Designing a helical minibinder against an ATP-binding protein

Our starting design is a 65-residue minibinder that lays two helices against an ATP-binding protein. Every structure and change in binding described here is a computer prediction, with no experiment behind it.

The target: MPEPGIHALHGFIGLGKTTFARHLERTLPGMRFTPDEWMVALYGPDPPEGLFPVSFARVMAVMEAQWTRALELGVPVILDHGFWTRAGRDALRAKAAALNVPLTLYALTLPEEEALRRVRQRNLEAGALFITSETFALFRARFEPLGADEAAAVVEG

The starting binder: MKKKLTKEERFERMAKKAHRIVKKAMKEAEKKKKKAKSKAEAAEIQLGLDSLMDTLLRMMLRLKR

Co-folded model of the target and the binder:
């Protein structure tokens, strides 16, 4: 039996969000919404800087219209988005409540040893790609872990 | 004929571009939050910013290939 409603992924980059989202897409089954795939399909992998915010906003609006309609039809939706901040997660919870659908928030975690291994591996690749740059630090600083009061399904490897 | 950029140079250009996009988006989000008429409206603005930052970072890393 499909598990209805919104299935949302919380986690920073490198934790396997899209891999897990594809798993849910197959097993629920459901419709997966991964915004960078849409941006690449419509605008290529490196759209002009000035067009990115407007293009992204339009993609997200169209995407939301589609997953809202899918929910009306009883199709589970998988939101492979960031959901980095508590305020953003609260807004998603309010959306689910307004739509009268369940929300399952998945917390992608790794054992500390595996998380450290992935960081070291990514830093080796980033040595060629400069992931430890000021820009990456800017993104990381915006990530807010789940609060103690936030219910989430813990994702197993 | 223009000189080809190395992988490091392409990534650095993209990192600088992403930095500018995010800084501008953060500034605009703060302006919108100051004008928000409710906590819920401010949270919706933040949800959009979260999604933009996650997507931009993912796209930046796709070009490492």
């Amino acid at each position: 039996m499909p598990e209805p409603g919104i299935h949302a992924l919380h986690g920073f980059i490198g934790l396997g969000k899209t891999t897990f989202a594809r798993h849910l897409e197959r097993t629920l089954p459901g419709m997966r919404f991964t915004p960078d795939e849409w941006m690449v399909a419509l605008y290529g992998p490196d759209p002009p800087e000035g067009l990115f915010p407007v293009s992204f906003a339009r993609v997200m609006a169209v995407m939301e219209a589609q997953w809202t309609r899918a929910l009306e039809l009883g199709v589970p939706v998988i939101l492979d988005h960031g959901f980095w901040t508590r305020a953003g997660r609260d807004a998603l919870r309010a959306k689910a409540a307004a739509l009268n659908v369940p929300l399952t928030l998945y917390a992608l975690t790794l054992p500390e040893e595996e998380a450290l291994r992935r960081v070291r591996q990514r830093n080796l690749e980033a040595g060629a790609l400069f992931i430890t740059s000021e820009t990456f630090a800017l993104f990381r600083a915006r990530f807010e872990p789940l609060g103690a009061d936030e219910a989430a399904a813990v994702v197993e490897g | 004929m223009k000189k080809k950029l190395t992988k490091e140079e392409r990534f650095e250009r993209m990192a600088k571009k992403a930095h500018r996009i995010v800084k501008k988006a953060m500034k605009e989000a703060e302006k919108k939050k100051k004008k928000a008429k409710s906590k819920a409206e401010a949270a919706e603005i933040q949800l959009g910013l979260d999604s933009l930052m996650d997507t931009l970072l993912r796209m930046m890393l796709r070009l490492k290939r």

The binder's second helix runs past the target's F52, F56, W84 and F139 and offers charged side chains to the target's K17, D36 and D80. Its first helix reaches the target's D46, E49 and L138. Each variant is built on, and compared with, the best design so far, called the parent. Swaps always name binder residues.

We begin with F11Y, M26E, M60L and L63Y. Binder F11 touches target L129, M26 meets target L138 and R142, M60 has no steady partner, and L63 rests on target P45 and D46. Do these swaps improve binding, or are they a liability? They improve predicted binding, and this variant becomes the parent. E26 forms a salt bridge with target R142, Y11 adds target T132, Y63 moves to target L129, and L60 grazes target T135. The new charge pair plausibly helps, but the credit cannot be divided.

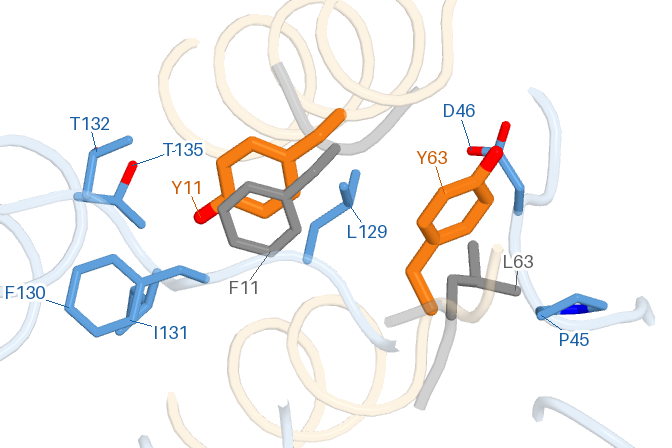
F11Y and L63Y near target P45, D46, L129 and T132, with old side chains gray, new ones orange and target residues blue. In every panel, a dashed line is a polar contact in that particular model; some don't hold up in repeat predictions, and the text doesn't count them.

Next come A15L and I21K. In the first helix, A15 just brushes target T135, while I21 lies against target E49 and F52. Is this variant predicted to bind more strongly? No, it appears comparable, so the parent stays. L15 reaches target I131, T132 and T135, and K21 keeps the isoleucine's neighbors. Added contact need not mean added affinity.

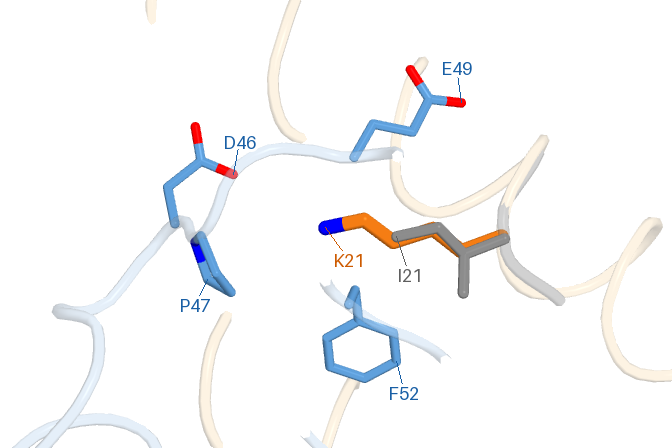
I21K beside target E49 and F52.

Now take Y11R with D50N. Y11 touches target L129 and T132, and D50 hydrogen-bonds to target T85 and to the backbone of W84 and T85. Which way does affinity shift? Downward; predicted affinity drops, and we keep the parent. R11 bonds to the backbone of target I131, while N50 keeps a bond to T85 but loses the backbone bonds. A carboxylate accepts hydrogen bonds better than an amide, which may matter, though Y11R could also contribute.

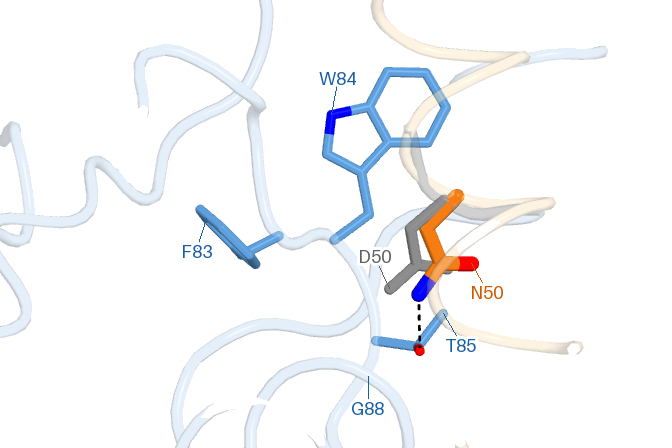
D50N beside target W84 and T85.

Consider Y11H, D54K, Y63L and K64A. Both tyrosines touch target L129, K64 skims target A128, and D54 pairs with target K17 and hydrogen-bonds to target W84. Improvement or liability? Neither; the prediction is neutral and the parent stands. K54 sits near the like charge of target K17 but bridges to target D36 and D80, while binder R58 loses hydrogen bonds. H11 and A64 reach target F130, and L63 returns to target P45 and D46. With both charges on offer here, the reversal may simply trade partners.

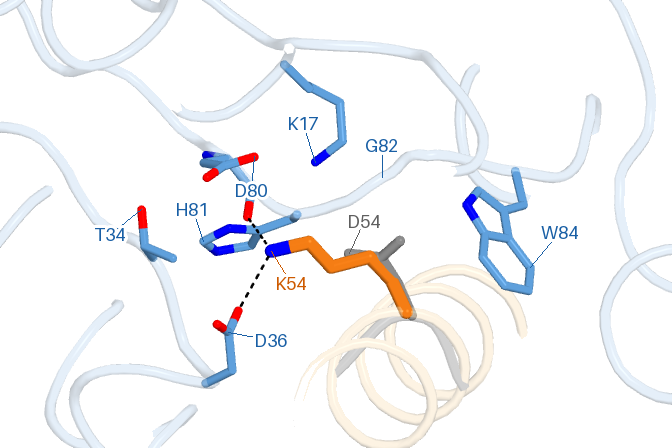
D54K among target K17, D36, D80 and W84.

Two swaps in the second helix follow, S51T and L61V. S51 touches target F56, and L61 touches target I13 and I131. Is this variant predicted to bind more strongly? Yes, it appears to, and it becomes the parent. T51 now meets target M60 and H81 as well as F56, while V61 keeps the leucine's partners. Threonine's extra methyl group probably fills a small gap, although neither swap is tested alone.

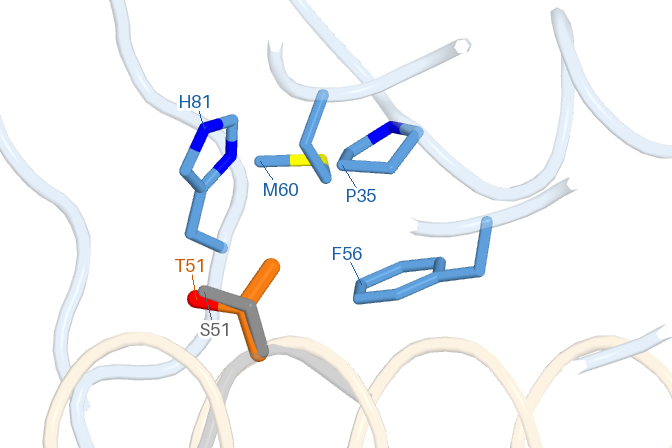
S51T beside target F56, M60 and H81.

Now try A43N and K64R. A43 sits against target A87 and A91, and K64 has no lasting contact in this parent. In which direction does affinity move? Neither; predicted affinity is about unchanged, and the parent stays. N43 keeps the same neighbors. R64 hydrogen-bonds to target N123 and touches F130, but approaches the positive R122, so gain and cost may cancel.

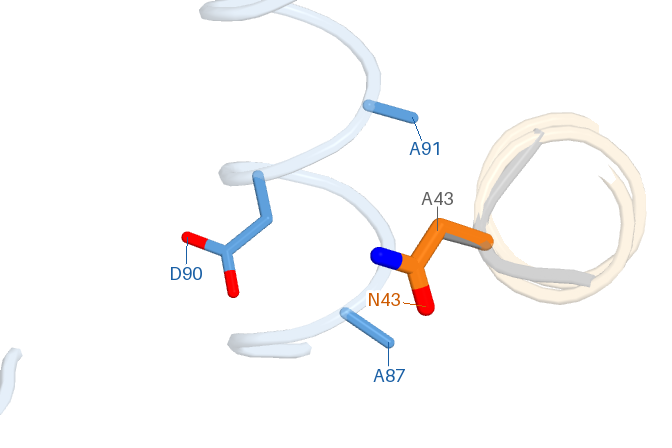
A43N beside target A87 and A91.

The next variant carries Y11R, Q46I, T55D and R65M. Y11 now lies on target F130 and I131, Q46 on target T85 and A87, and T55 on target P35, D36 and F56; R65 is free. Do these swaps help binding or hurt it? They are a predicted liability and are dropped. D55 bonds to the backbone of target D36 but puts acid beside acid, a plausible cost. R11 loses target I131 and I46 loses target T85, while M65 finds target P45 and D46.

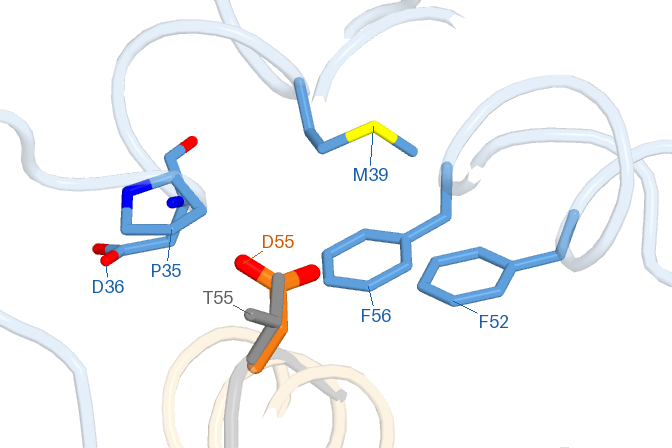
T55D among target P35, D36 and F56.

What about Y11F, M14F, L57D and V61I? Y11 touches target F130 and I131, M14 target D46, and V61 target I13 and I131. L57 nestles among target F12, I13, W84 and F139. Is stronger binding predicted? No, it appears far weaker, and we keep the parent. D57 loses the aromatic F12, W84 and F139 and pairs with target R122, which I61 also touches. F11 shifts toward target A126 and L129, and F14 stays on target D46. Putting a charge into a hydrophobic pocket is the likeliest cause.

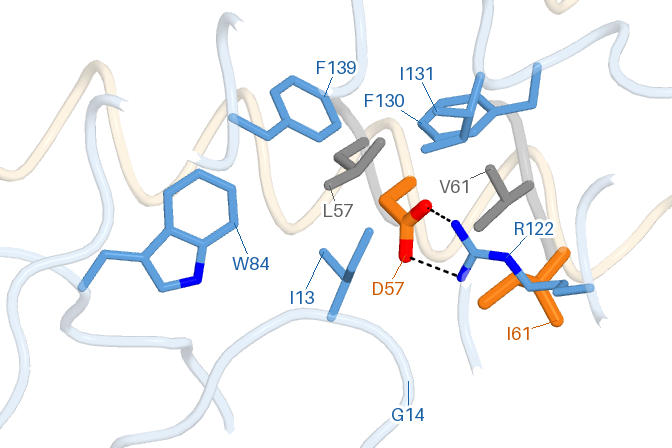
L57D and V61I near target I13, W84, R122 and F139.

Now pair V61I with E44A. V61 touches target I13 and I131, while E44 bridges to target K95 but sits near the acidic target E64. Where does affinity go? It is predicted to hold level, so the parent remains. I61 keeps the valine's partners, and A44 only brushes target A91. Removing an attraction and a repulsion together may cost little. The result also suggests that V61I alone does not explain the previous large drop.

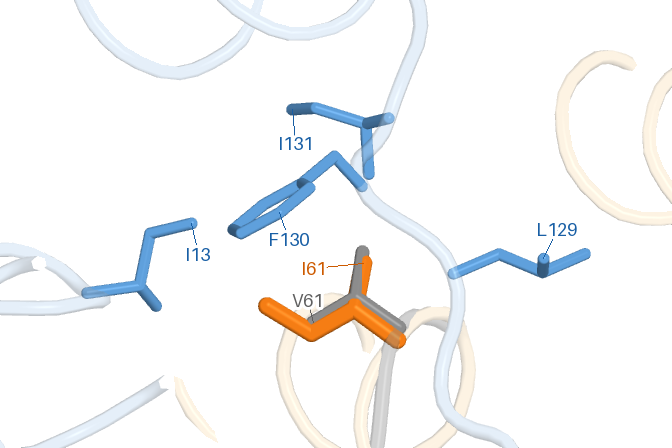
V61I beside target I13 and I131.

Take L47Q and D54E. L47 lies against target F83, G88 and A91, and D54 engages target K17, H81 and W84. Are these an improvement or a liability? A liability, by prediction, and they are set aside. Q47 keeps the same neighbors, and E54 keeps its salt bridge and hydrogen bond, though binder E44 loses its bridge to target K95. The contacts explain little; a polar amide may suit that nonpolar patch poorly.

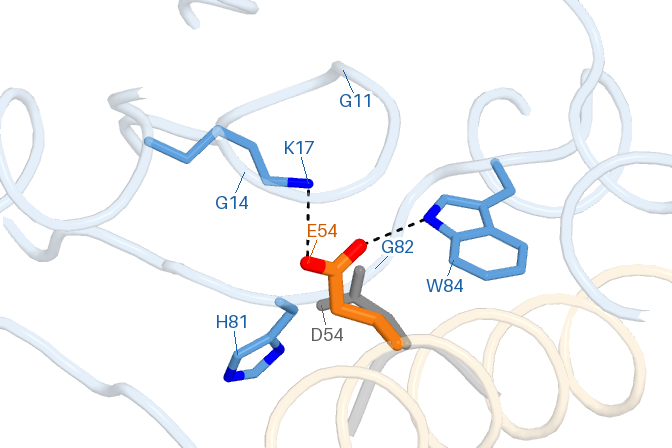
D54E beside target K17, G82 and W84.

With E44N and V61T, we again alter the glutamate between target E64 and K95 and the valine on target I13 and I131. Is this variant predicted to bind more strongly? No, it looks comparable, and the parent stays. N44 makes only glancing contact, while T61 keeps both partners and adds target F130. Threonine shares valine's branched shape, which may be enough here.

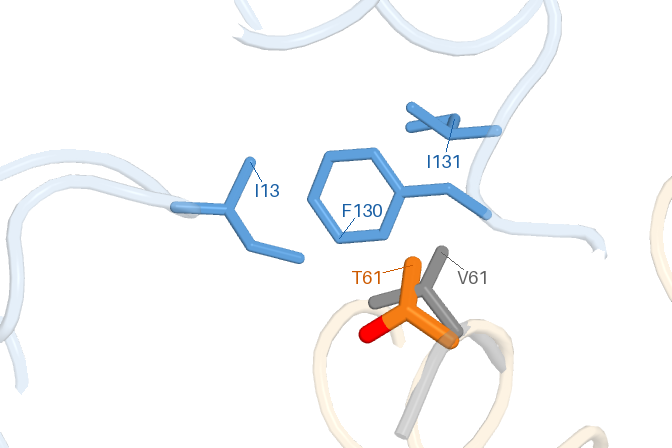
V61T beside target I13, F130 and I131.

Next are M14F, A18V, V22A and A43N. M14 touches target D46, A18 grazes target F139, V22 meets target F139 and R142, and A43 meets target A87 and A91. Which way does affinity shift? Neither way, in the prediction, so nothing carries forward. V18 settles against F139 as A22 lets go of R142, while F14 and N43 keep the old partners. Bulk gained at one position may offset bulk lost a helical turn away.

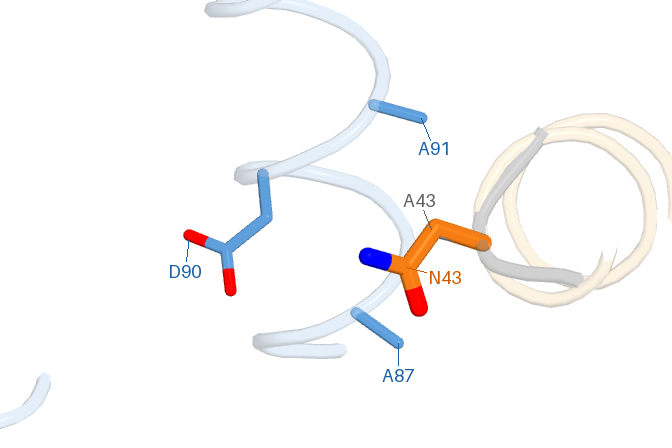
A43N next to target A87, D90 and A91.

Consider R20E, E26L, M59Y and V61I. R20 bridges to target E49 and E26 to target R142. M59 lies among target D36, M39, V40, P45, P47 and F52, and V61 on target I13 and I131. Does binding gain or suffer? It is predicted to suffer, and the parent stands. E20 loses contact, and L26 touches R142 without a charge to offer. Y59 bonds to the backbone of target M39 and G44, and I61 keeps its neighbors. Binder R13 and K17 also lose their bridges to target D46, so lost charge pairing probably outweighs the new bonds.

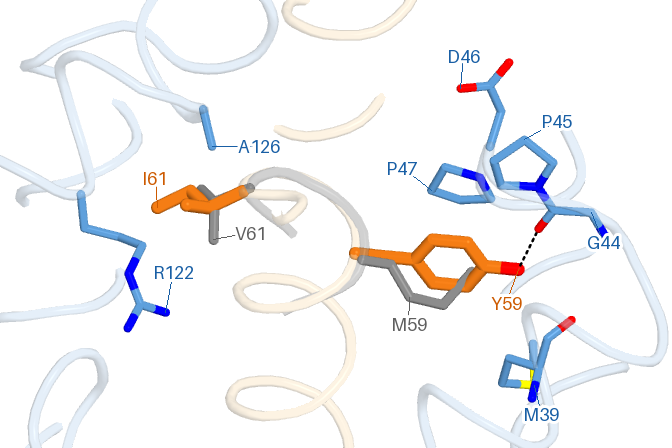
M59Y and V61I, with target M39, G44, P45, D46 and R122.

Now try R13H, A43V, Q46M and M53Q. R13 bridges to target D46, A43 touches target A87 and A91, Q46 target T85 and A87, and M53 target W84 and R142. Is stronger binding predicted? No, it appears weaker, and the swaps are dropped. H13 loses its partner, V43 keeps only A91, M46 only A87, and Q53 only W84. Contact thins at every altered position, so the cost may be shared.

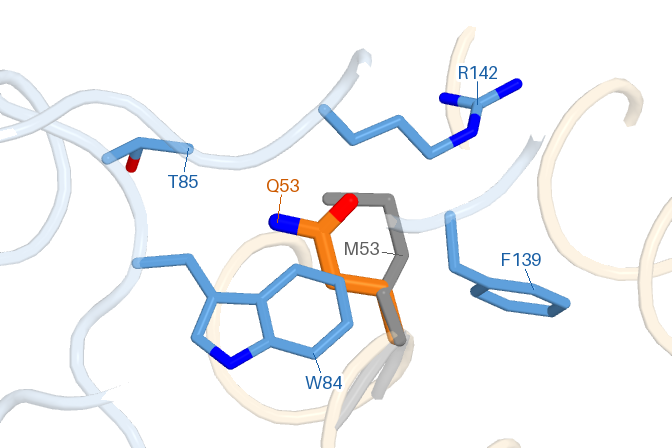
M53Q near target W84 and R142.

Take R13F with L56R. R13 pairs with target D46, and L56 rests on target F52. In which direction does affinity move? Neither; it is expected to stay about the same, and so does the choice of parent. F13 has no steady contact, but R56 bridges to D46 while still touching F52. The target's acid seems to accept a partner from either helix.

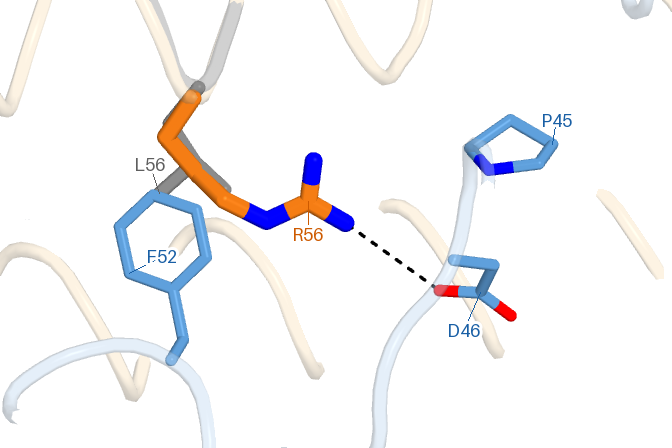
L56R beside target D46 and F52.

Here are K3E, H19V, K39G and K64R. H19 touches target L138, and none of the lysines has a steady partner. Do these swaps improve binding, or are they a liability? Neither; they are predicted to be neutral and are not kept. V19 still meets L138, R64 reaches target A126 and F130, and E3 and G39 stay clear. These positions probably contribute little.

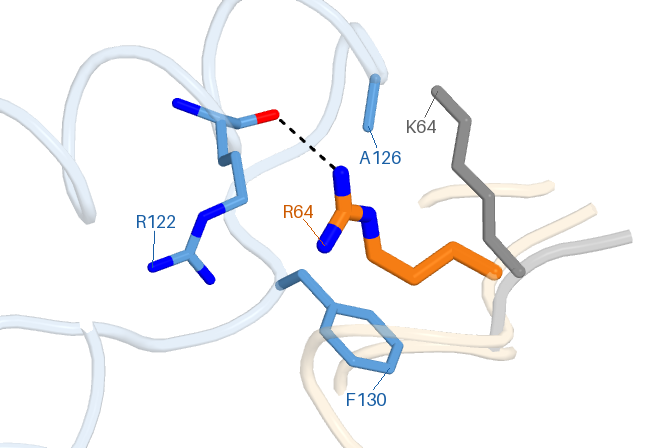
K64R near target R122, A126 and F130.

Now consider A43P and D50E. A43 touches target A87 and A91, and D50 hydrogen-bonds to target W84 and T85. Is this variant predicted to bind more strongly? No, it appears weaker, and we keep the parent. P43 loses A87, while E50 preserves the hydrogen bonds and adds target F83. The contacts leave the cause open: proline may disturb the helix, or the longer acid may fit with strain.

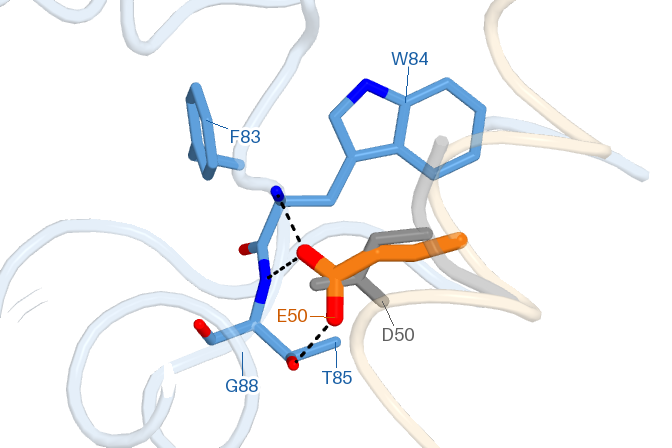
D50E beside target F83, W84 and T85.

Take D50S with L57R. D50 bonds to the target's W84 and T85, and L57 sits among target F12, I13, W84 and F139. Which way does affinity shift? Steeply downward, the prediction says, and the parent stays. S50 scarcely reaches its old partners, and R57 keeps only I13 and F139. Losing those hydrogen bonds while charging a hydrophobic pocket probably accounts for the fall.

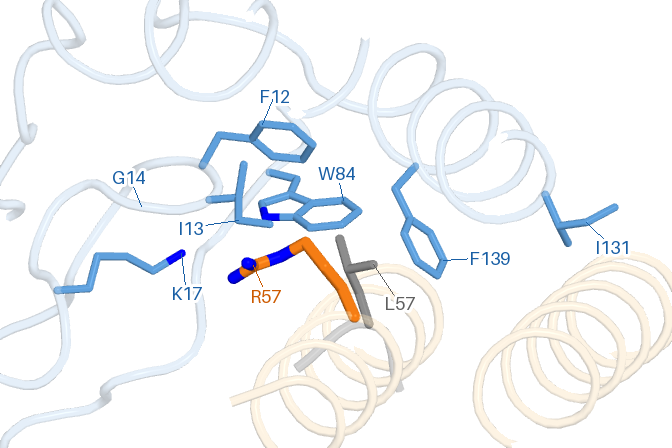
L57R among target F12, I13, W84 and F139.

The best design carries F11Y, M26E, S51T, M60L, L61V and L63Y, and is predicted to bind better than the start, with a confidently modelled interface.

Its sequence: MKKKLTKEERYERMAKKAHRIVKKAEKEAEKKKKKAKSKAEAAEIQLGLDTLMDTLLRMLVRYKR

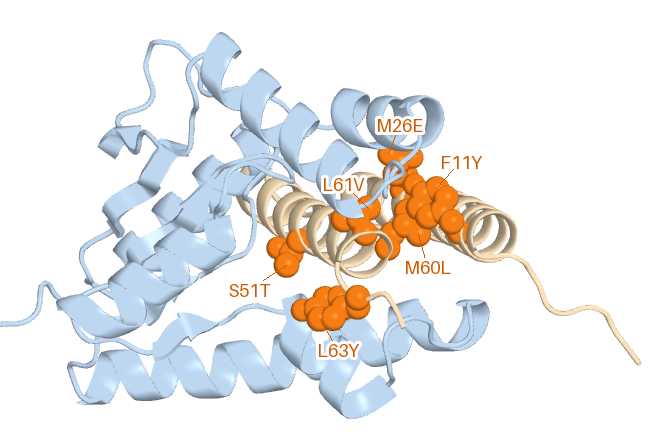
The final complex, with the target pale blue, the binder pale orange and the side chains that differ from the start as orange spheres.

What, then, does this target want? The predictions favor a hydrophobic residue at binder position 57, among target F12, I13, W84 and F139; both variants with a charge there fall furthest. They favor aspartate at 50, facing target W84 and T85, since every variant replacing it fares worse. Threonine suits 51, beside target F56, and a branched side chain suits 61, on target I13 and I131. Around these, they favor complementary charges: an acid at binder 26 for target R142, arginine at 20 for target E49, and a base within reach of target D46. Binder positions 44 and 64 appear forgiving.

Besides a charge at 57, the predictions argue more tentatively against an acid at binder 55 beside target D36, arginine at 11, glutamine at 47 or 53, and proline at 43. Since swaps always come in groups, each of these preferences remains an inference.